# Side-chain swaps in a minibinder against a Spiroplasma nuclease

The target was the putative pre-16S rRNA nuclease from Spiroplasma, or possibly one domain of it.

Target sequence: MAKYIGLDLGSKTIGVAISEGYFANVHSTIRFEEDNFSQAVDLLKKLLEKEGYEKIIVGYPKNMDGSIGHRVEMIEDFLTVLYQHSNVKEEEIIKIDERLTTRMAKSLMIEANLSRKKQKINKDQIAAKLILETYLQQIKL

Starting binder sequence: ESRLMRVLREVAREIKREAKKNGLNAFNILTALIGFLDVLAMRGASEEESARRLREFFREKGIRMSERQIRKLASALVEDVAQQ

Co-folded model of the target and the binder:
């Protein structure tokens, strides 16, 4: 059974989600010193080795006009470090565009997760779950 | 706030009620729905195609969702995509 890992990369966190069959489940948050992507990759590698994966799904939030913004540049910098310091291949990375409906859906995601047993799940884990869920729905269609 | 956001809020409340009643995970179902809506939007699905696929989505997830609400969500999605 294929395992997919979803990532929401920030300047000091990586939100992580992992697929189980047809569902994305929140997994963890990797925390690292701001912009220290060598540290981030070292931590991520351990998770990747432990969990295994077929594809790694990365959020890729272009600007509204389709141009490359600061966030996408940060993600590319991270990916460069990842390729240089791990066995991850470029063909194993899937970039998910989050410009339109995903952005709007993220703002509403909190309403369904109100006050219940999910309050401990942080924003980065939710974002990672949504990124991975978008991919899982995409391959089913 | 857009019509899609208002309708999605209504749908989210119904998902929470149905999930609680049936012992399902509302958080997982809503996040799956949001991802599903994003795929439909990216593919430019028509209102009819969106309604058809949303009907199957809710059935697969074990969520009883009225035809009226399904079509309302499909309509709101298409409208929102067209305004982007």
């Amino acid at each position: 059974m294929a395992k997919y890992i979803g990532l929401d990369l920030g300047s000091k966190t990586i939100g992580v989600a992992i697929s189980e069959g047809y569902f994305a489940n929140v997994h963890s948050t990797i925390r690292f010193e701001e912009d220290n992507f060598s540290q981030a990759v070292d931590l991520l590698k351990k998770l990747l080795e432990k969990e295994g994966y077929e594809k790694i799904i990365v959020g890729y939030p272009k600007n509204m006009d389709g141009s490359i913004g600061h966030r996408v540049e940060m993600i590319e910098d991270f990916l460069t470090v990842l390729y240089q310091h791990s066995n991850v291949k470029e063909e194993e990375i899937i970039k998910i565009d989050e410009r339109l409906t995903t952005r709007m859906a993220k703002s509403l995601m909190i309403e369904a997760n109100l006050s219940r047993k999910k309050q401990k799940i942080n924003k980065d884990q939710i974002a990672a779950k949504l990124i991975l869920e978008t991919y899982l729905q995409q391959i089913k269609l | 706030e857009s019509r899609l956001m208002r309708v999605l809020r209504e749908v989210a409340r119904e998902i929470k009620r149905e999930a609680k009643k049936n012992g399902l995970n509302a958080f997982n179902i809503l996040t799956a729905l949001i991802g599903f809506l994003d795929v439909l939007a990216m593919r430019g699905a028509s209102e009819e195609e969106s309604a058809r696929r949303l009907r199957e989505f809710f059935r697969e997830k074990g969520i009883r969702m009225s035809e009226r609400q399904i079509r309302k969500l499909a309509s709101a999605l298409v409208e929102d995509v067209a305004q982007q």

All structures and effects on binding here were predicted by a computational model, and none was measured.

## Helix 2 and the binder's tail

The first mutant, K20D+A32K, was less likely to bind than the starting design, by the model. On binder helix 2, A32 had rested against target E133, while K20 on helix 1 had no lasting contact. Lysine might seem a natural partner for glutamate, but the mutant could not be placed reliably on the target. Crowding at position 32 was one possible cause, although the swaps were not tested apart. The starting design remained the parent, the best design so far and the base for the next mutant.

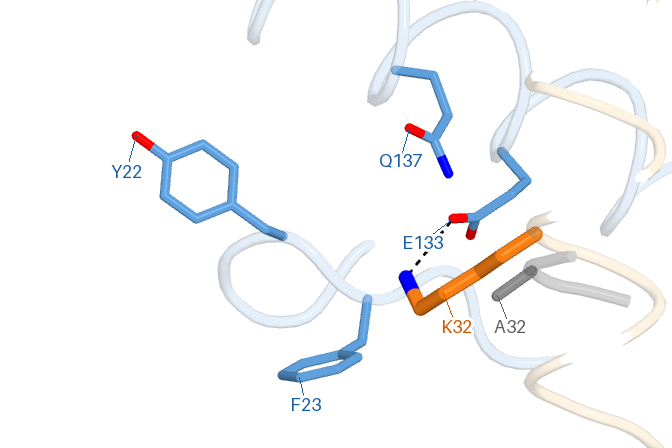
A32K near target F23, E133 and Q137, with the old side chain in gray, the new one in orange and target residues in blue. The close-ups each come from a single predicted structure, whose polar contacts are dashed; the discussion ignores those that don't recur across predictions.

K20I+N28T made binding far less likely in the prediction. N28, on binder helix 2, had formed a hydrogen bond to target K129, which the shorter, branched threonine may have been unable to reach. No dependable complex emerged to confirm this, and an effect of K20I could not be excluded.

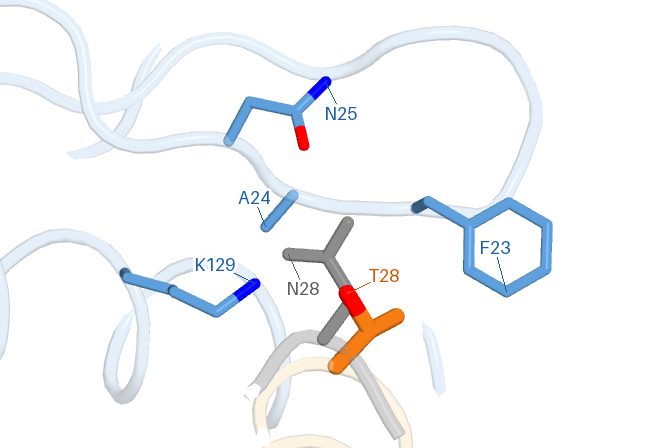
N28T beside target F23, A24 and K129.

With G35Y, the model rated the design far less likely to bind. G35, in the middle of binder helix 2, had only grazed target T134 and Q137, and the mutant had no convincing docked arrangement. Glycine probably let the helices approach closely, leaving no room for an aromatic ring. A residue with little contact can still matter for the space it leaves.

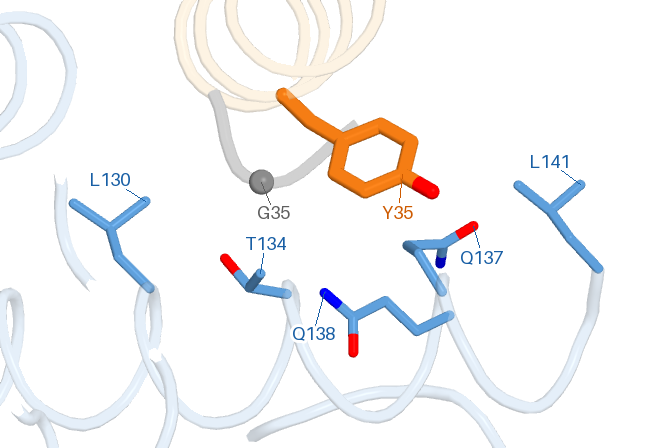
G35Y among target L130, T134 and Q137.

Q84S left the predicted likelihood of binding about the same. At the binder's tail, glutamine had brushed target M64 and R103, and serine brushed only R103. Such marginal contact seemed to offer little to lose or gain, and the parent kept Q84.

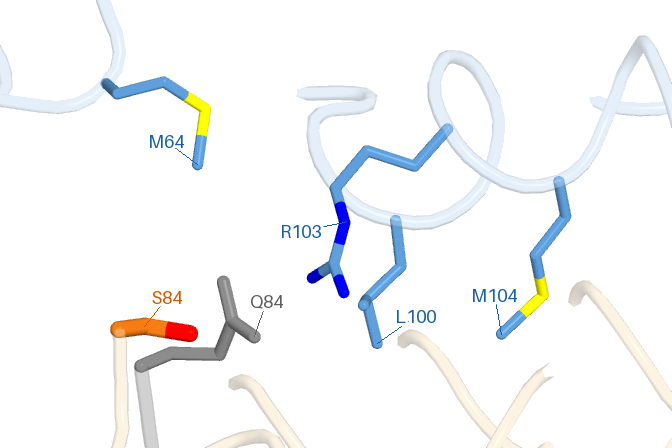
Q84S near target M64 and R103.

A32N came out less likely to bind, by the model. Where alanine had packed against target E133, asparagine hydrogen-bonded to it and leaned on target F23. Binder L4, A12 and F27 also gained contacts, while binder R53 lost its packing against target L141. These changes did not readily explain the decline. Both replacements at position 32 were larger and more polar than alanine, which suggested a preference for a small, helix-friendly residue.

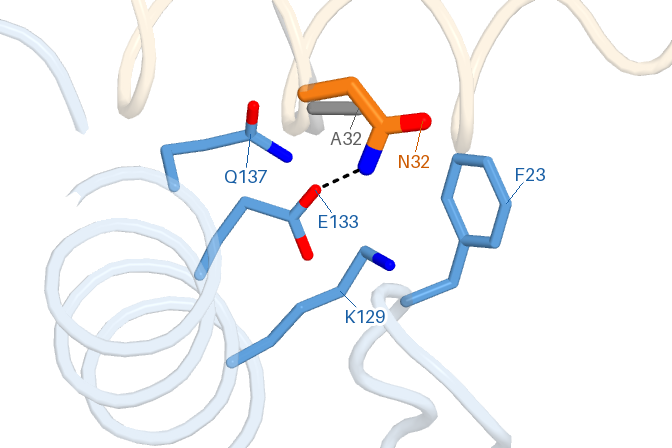
A32N with target F23, K129 and E133.

## The middle of helix 2

F36L was more likely to bind, according to the model, and became the parent. Phenylalanine had lain against target Q137 and L141, whereas leucine touched only Q137. Nearby, binder D38 went from packing against target T101 to hydrogen-bonding with it. A smaller side chain that was still hydrophobic, and well suited to a helix, may have let helix 2 settle more comfortably.

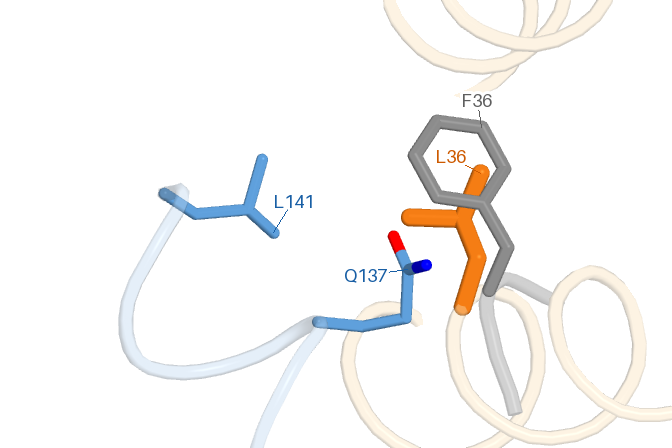
F36L beside target Q137 and L141.

For I34E, predicted binding was far less likely than for the new parent. Binder I34 had nestled among target T101, M104, L108 and L130, a largely hydrophobic patch, and with glutamate the model found no trustworthy placement. Burying a carboxylate strips away its water, a cost that this patch probably could not repay.

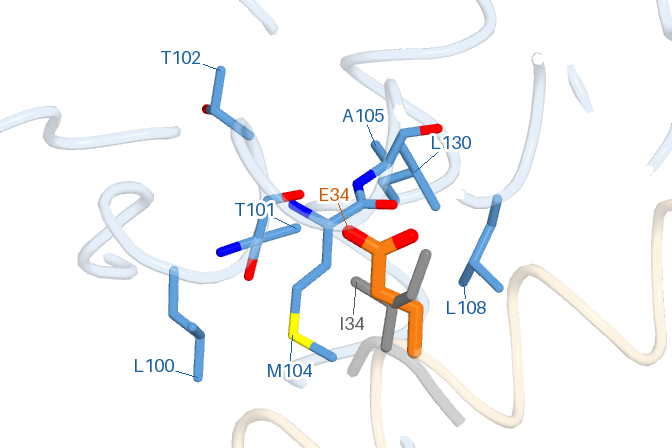
I34E surrounded by target T101, M104, L108 and L130.

D38P lowered the modelled chance of binding. Aspartate had hydrogen-bonded to target T101 and packed against target T134, while proline merely rested on T101. On helix 3, binder R53 gained a hydrogen bond to target Q137 but also approached the like charge of target K140. Proline has neither a polar side chain nor a backbone amide hydrogen, so it may have harmed both the contact and the helix.

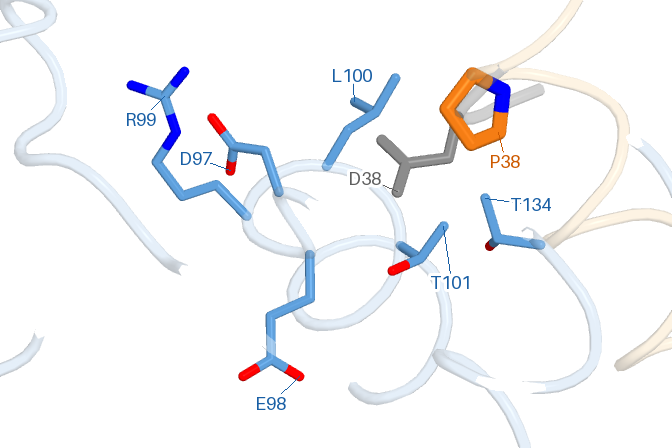
D38P near target D97, T101 and T134.

The model judged L36S less likely to bind than the parent. Serine still packed against target Q137, as leucine had, so the contacts alone gave no explanation. Its smaller nonpolar surface and weaker tendency to form a helix were plausible reasons.

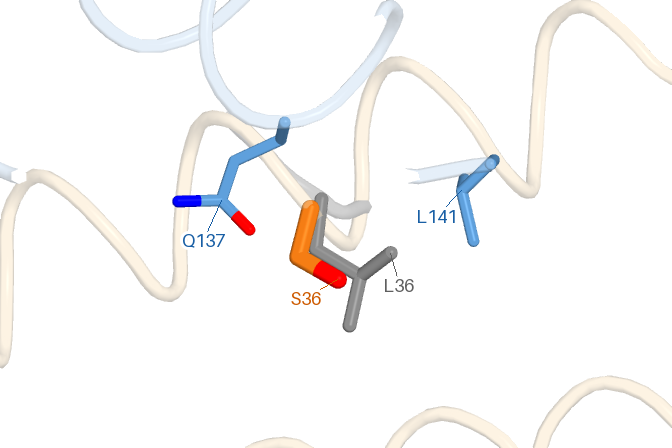
L36S next to target Q137 and L141.

L36E, at the same position, was far less likely to bind by the model's estimate. Glutamate hardly reached target Q137, and new polar links from binder K16 to target E111 and from binder D38 to target T134 did not compensate. Leucine had now outranked phenylalanine, serine and glutamate, suggesting that the site suited a medium-sized hydrophobic residue. L36 stayed.

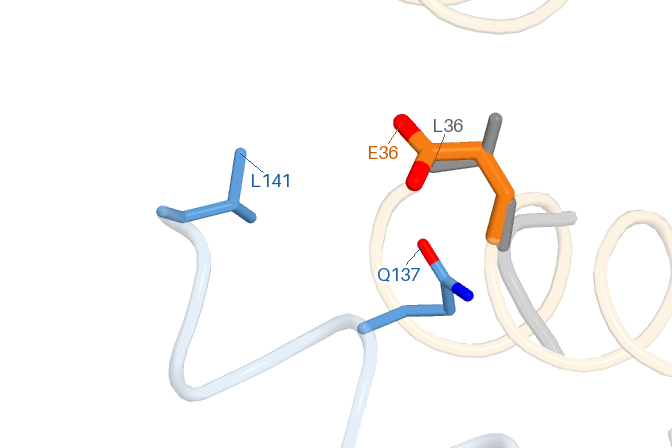
L36E with target Q137 and L141.

## The surface around target K129

T31S was about as likely to bind as the parent, in the model's view. On binder helix 2, threonine had hydrogen-bonded to target K129 and packed against K129 and L130. Serine bonded to target E133 instead and touched target M109 and K129, while binder L8 lost contact with target M104. One small hydroxyl residue apparently could stand in for another, but the swap was not carried forward.

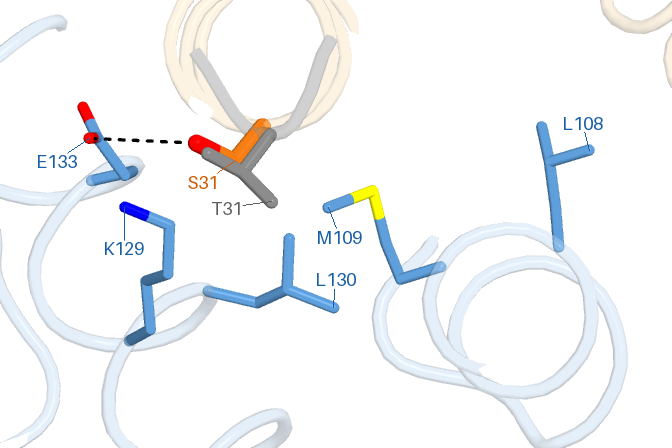
T31S among target M109, K129, L130 and E133.

F27Y+F57E reduced the predicted likelihood of binding. On binder helix 2, Y27 kept phenylalanine's contact with target K129 and added target L114. On helix 3, F57 had only skimmed target Q137, whereas E57 hydrogen-bonded to it and formed a salt bridge with target K140. Against these gains, binder T31 lost its hydrogen bond to target K129. Neither swap could be blamed alone.

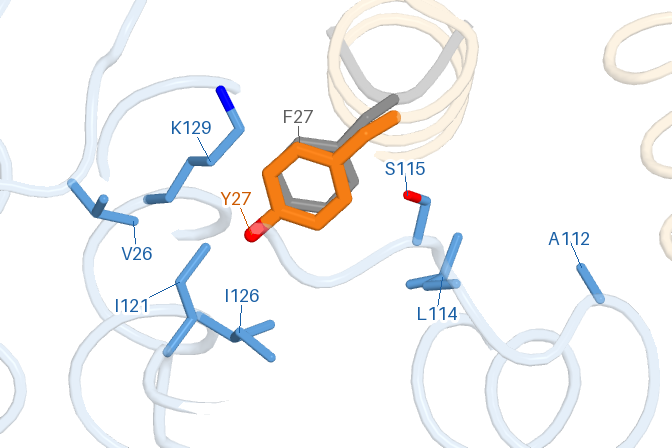
F27Y near target L114, I126 and K129.

By the model, M5G+F27E was far less likely to bind. M5 on binder helix 1 had packed against target M104, and glycine made no persistent contact. E27 replaced the ring's packing against target K129 with a salt bridge. Binder A32 gained contact with target E133, but binder T31 again lost its bond to K129. The charge pair probably could not make up for hydrophobic surface removed at both positions, and glycine may also have loosened helix 1.

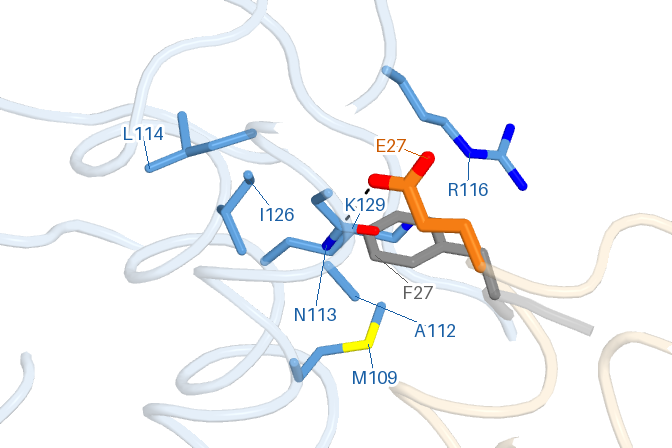
F27E beside target A112, L114, I126 and K129.

F27L on its own made the design less likely to bind in the prediction. Leucine kept the contact with target K129 and also reached target I126. However, binder T31 lost its hydrogen bond to K129, and binder N28 and V39 drew away from target F23 and T134, respectively. Every mutant that replaced F27 had lost that same hydrogen bond, hinting that the phenyl ring's shape helped position this end of helix 2.

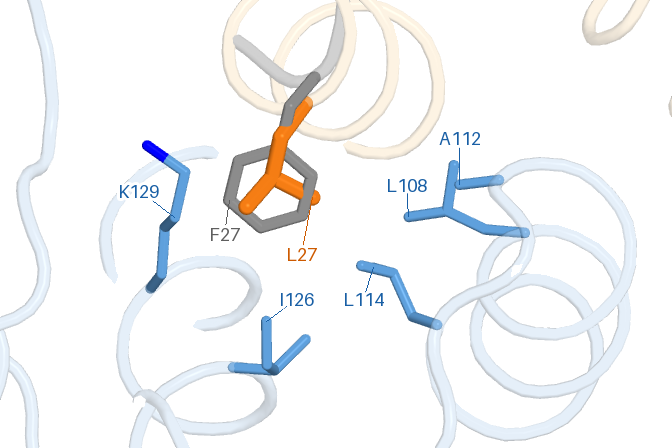
F27L with target L108, I126 and K129.

T31Y was computed to be far less likely to bind. Threonine had fitted closely against target K129 and L130, and no reliable complex was obtained with tyrosine. Since serine had been tolerated and all three residues carry a hydroxyl group, size was the likeliest problem. The parent still carried only F36L.

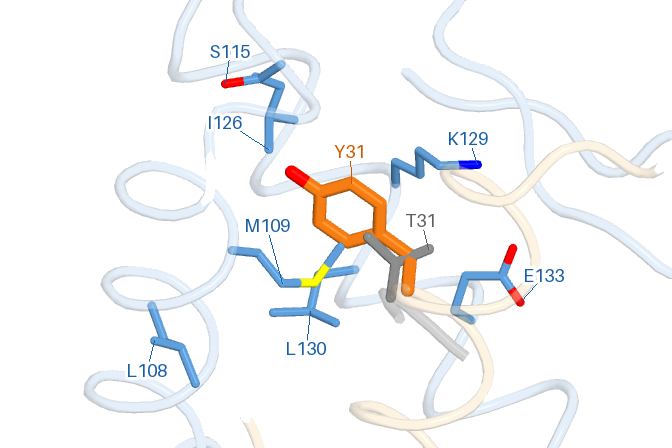
T31Y amid target L108, K129, L130 and E133.

## Helix 3 and the face shared by helices 1 and 2

K61N raised the modelled likelihood of binding and was kept. On binder helix 3, K61 had sat close to another positive charge, target K140, whereas the neutral asparagine lightly touched target F23. Relief of charge repulsion was a reasonable explanation, and the gain came even though binder E60 lost its salt bridge to target K140.

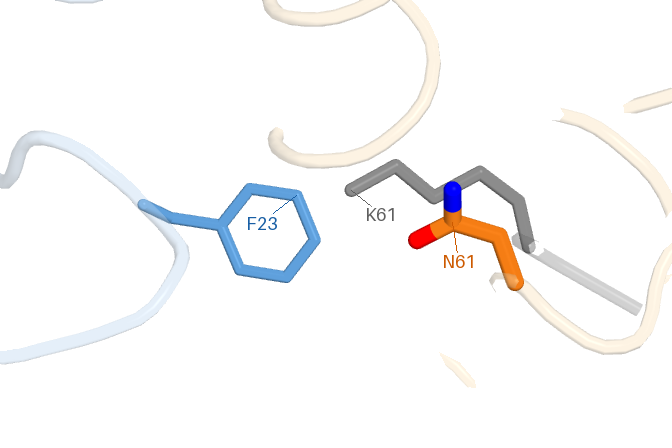
K61N near target F23.

K16M+I34N left the design far less likely to bind, by the model. On binder helix 1, K16 had only brushed target E111 and A112, and methionine packed against A112. Binder N34 hydrogen-bonded to the backbone of target A105 and touched A105 and L108, but gave up isoleucine's contacts with target T101, M104 and L130. Elsewhere, binder E60 regained its salt bridge and binder A32 parted from target F23. Together with I34E, this pointed to a need for a hydrophobic residue at position 34, although K16M may have contributed.

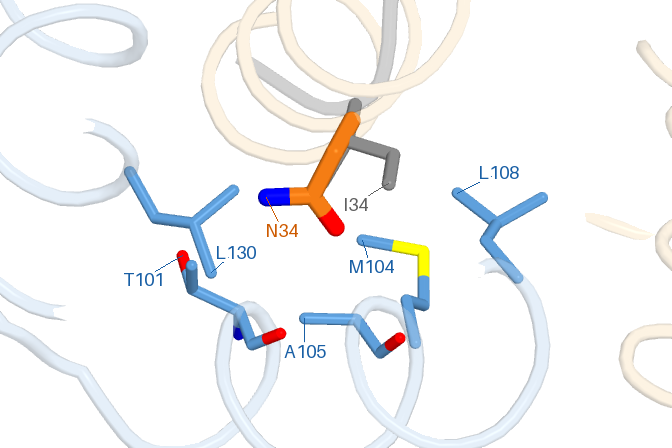
I34N among target M104, A105, L108 and L130.

The model found D38N more likely to bind, and the swap joined F36L and K61N in the parent. Aspartate had hydrogen-bonded to target T101 and packed against target T134. Asparagine bonded to T134 and packed against both it and target L100. On helix 3, binder F57 settled against target Q137, and binder N61 gained packing and a hydrogen bond with target Y22. Unlike proline, the amide preserved hydrogen bonding, and it was probably easier to bury than a charged aspartate.

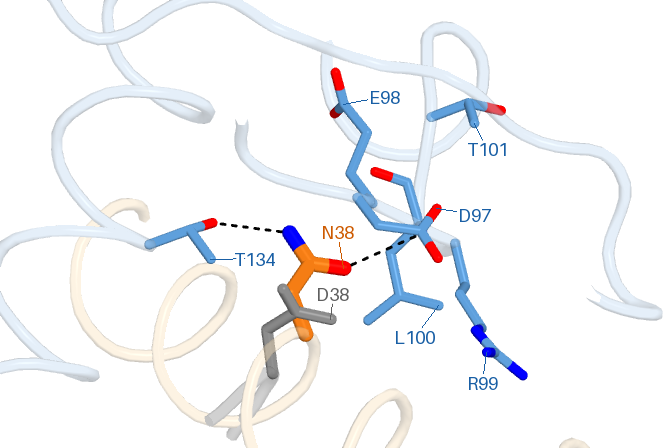
D38N beside target D97, L100, T101 and T134.

L8F+L30M increased the predicted chance of binding, and both swaps were kept. On binder helix 1, F8 retained leucine's contact with target M104 and added S107. On helix 2, M30 retained the contact with target L108 and added A112. Binder K16 traded packing against A112 for a salt bridge with target E111, and binder T31 gained a hydrogen bond to target E133. The longer reach of the new side chains may have filled the interface better, but their separate contributions were unknown.

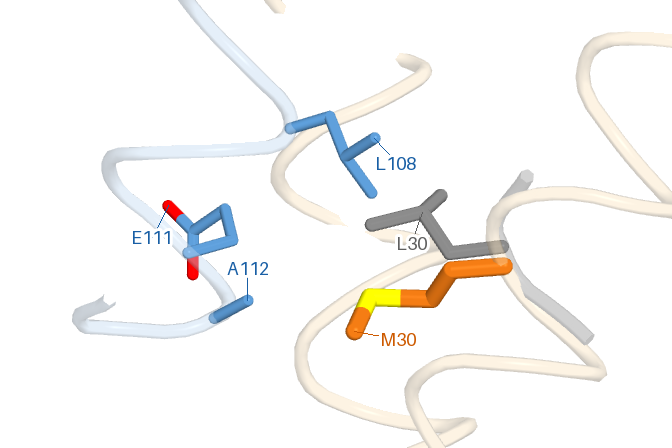
L30M near target L108, E111 and A112.

## The whole interface

The best design overall carried L8F+L30M+F36L+D38N+K61N. By the model it was far more likely to bind than the starting design, and its interface was predicted with confidence.

Its sequence: ESRLMRVFREVAREIKREAKKNGLNAFNIMTALIGLLNVLAMRGASEEESARRLREFFRENGIRMSERQIRKLASALVEDVAQQ

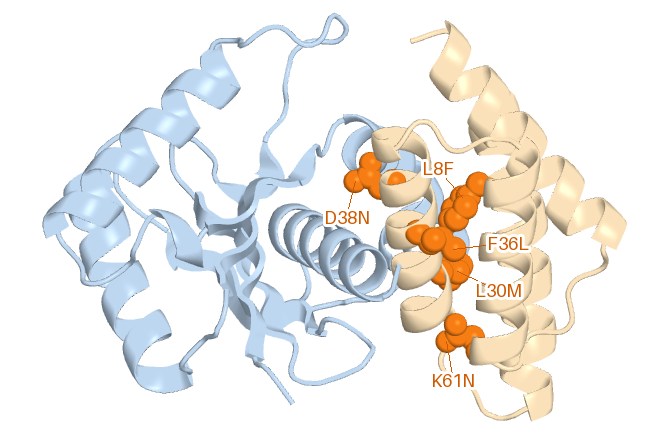
The whole final complex, with the target in pale blue, the binder in pale orange and side chains that differ from the start as orange spheres.

The predictions favored an interface carried by binder helix 2, with hydrophobic I34 set into the target patch of T101, M104, L108 and L130, and the ring of F27 near target I126 and K129. Along that helix they preferred a small hydroxyl residue at 31, alanine at 32, glycine at 35, a medium-sized hydrophobic residue at 36 and a neutral hydrogen-bonding amide at 38. On the flanks, they favored nonpolar cover over target M104 and L108, supplied by binder M5, F8 and M30, although those positions were changed only in paired swaps. At binder position 61, neutral asparagine was preferred to lysine.

The predictions disfavored bulk at binder positions 31 and 35, polar or charged residues at 34 and 36, proline at 38, replacement of F27, and positive charge near target K140. New hydrogen bonds and salt bridges did not rescue mutants that gave up close hydrophobic fit.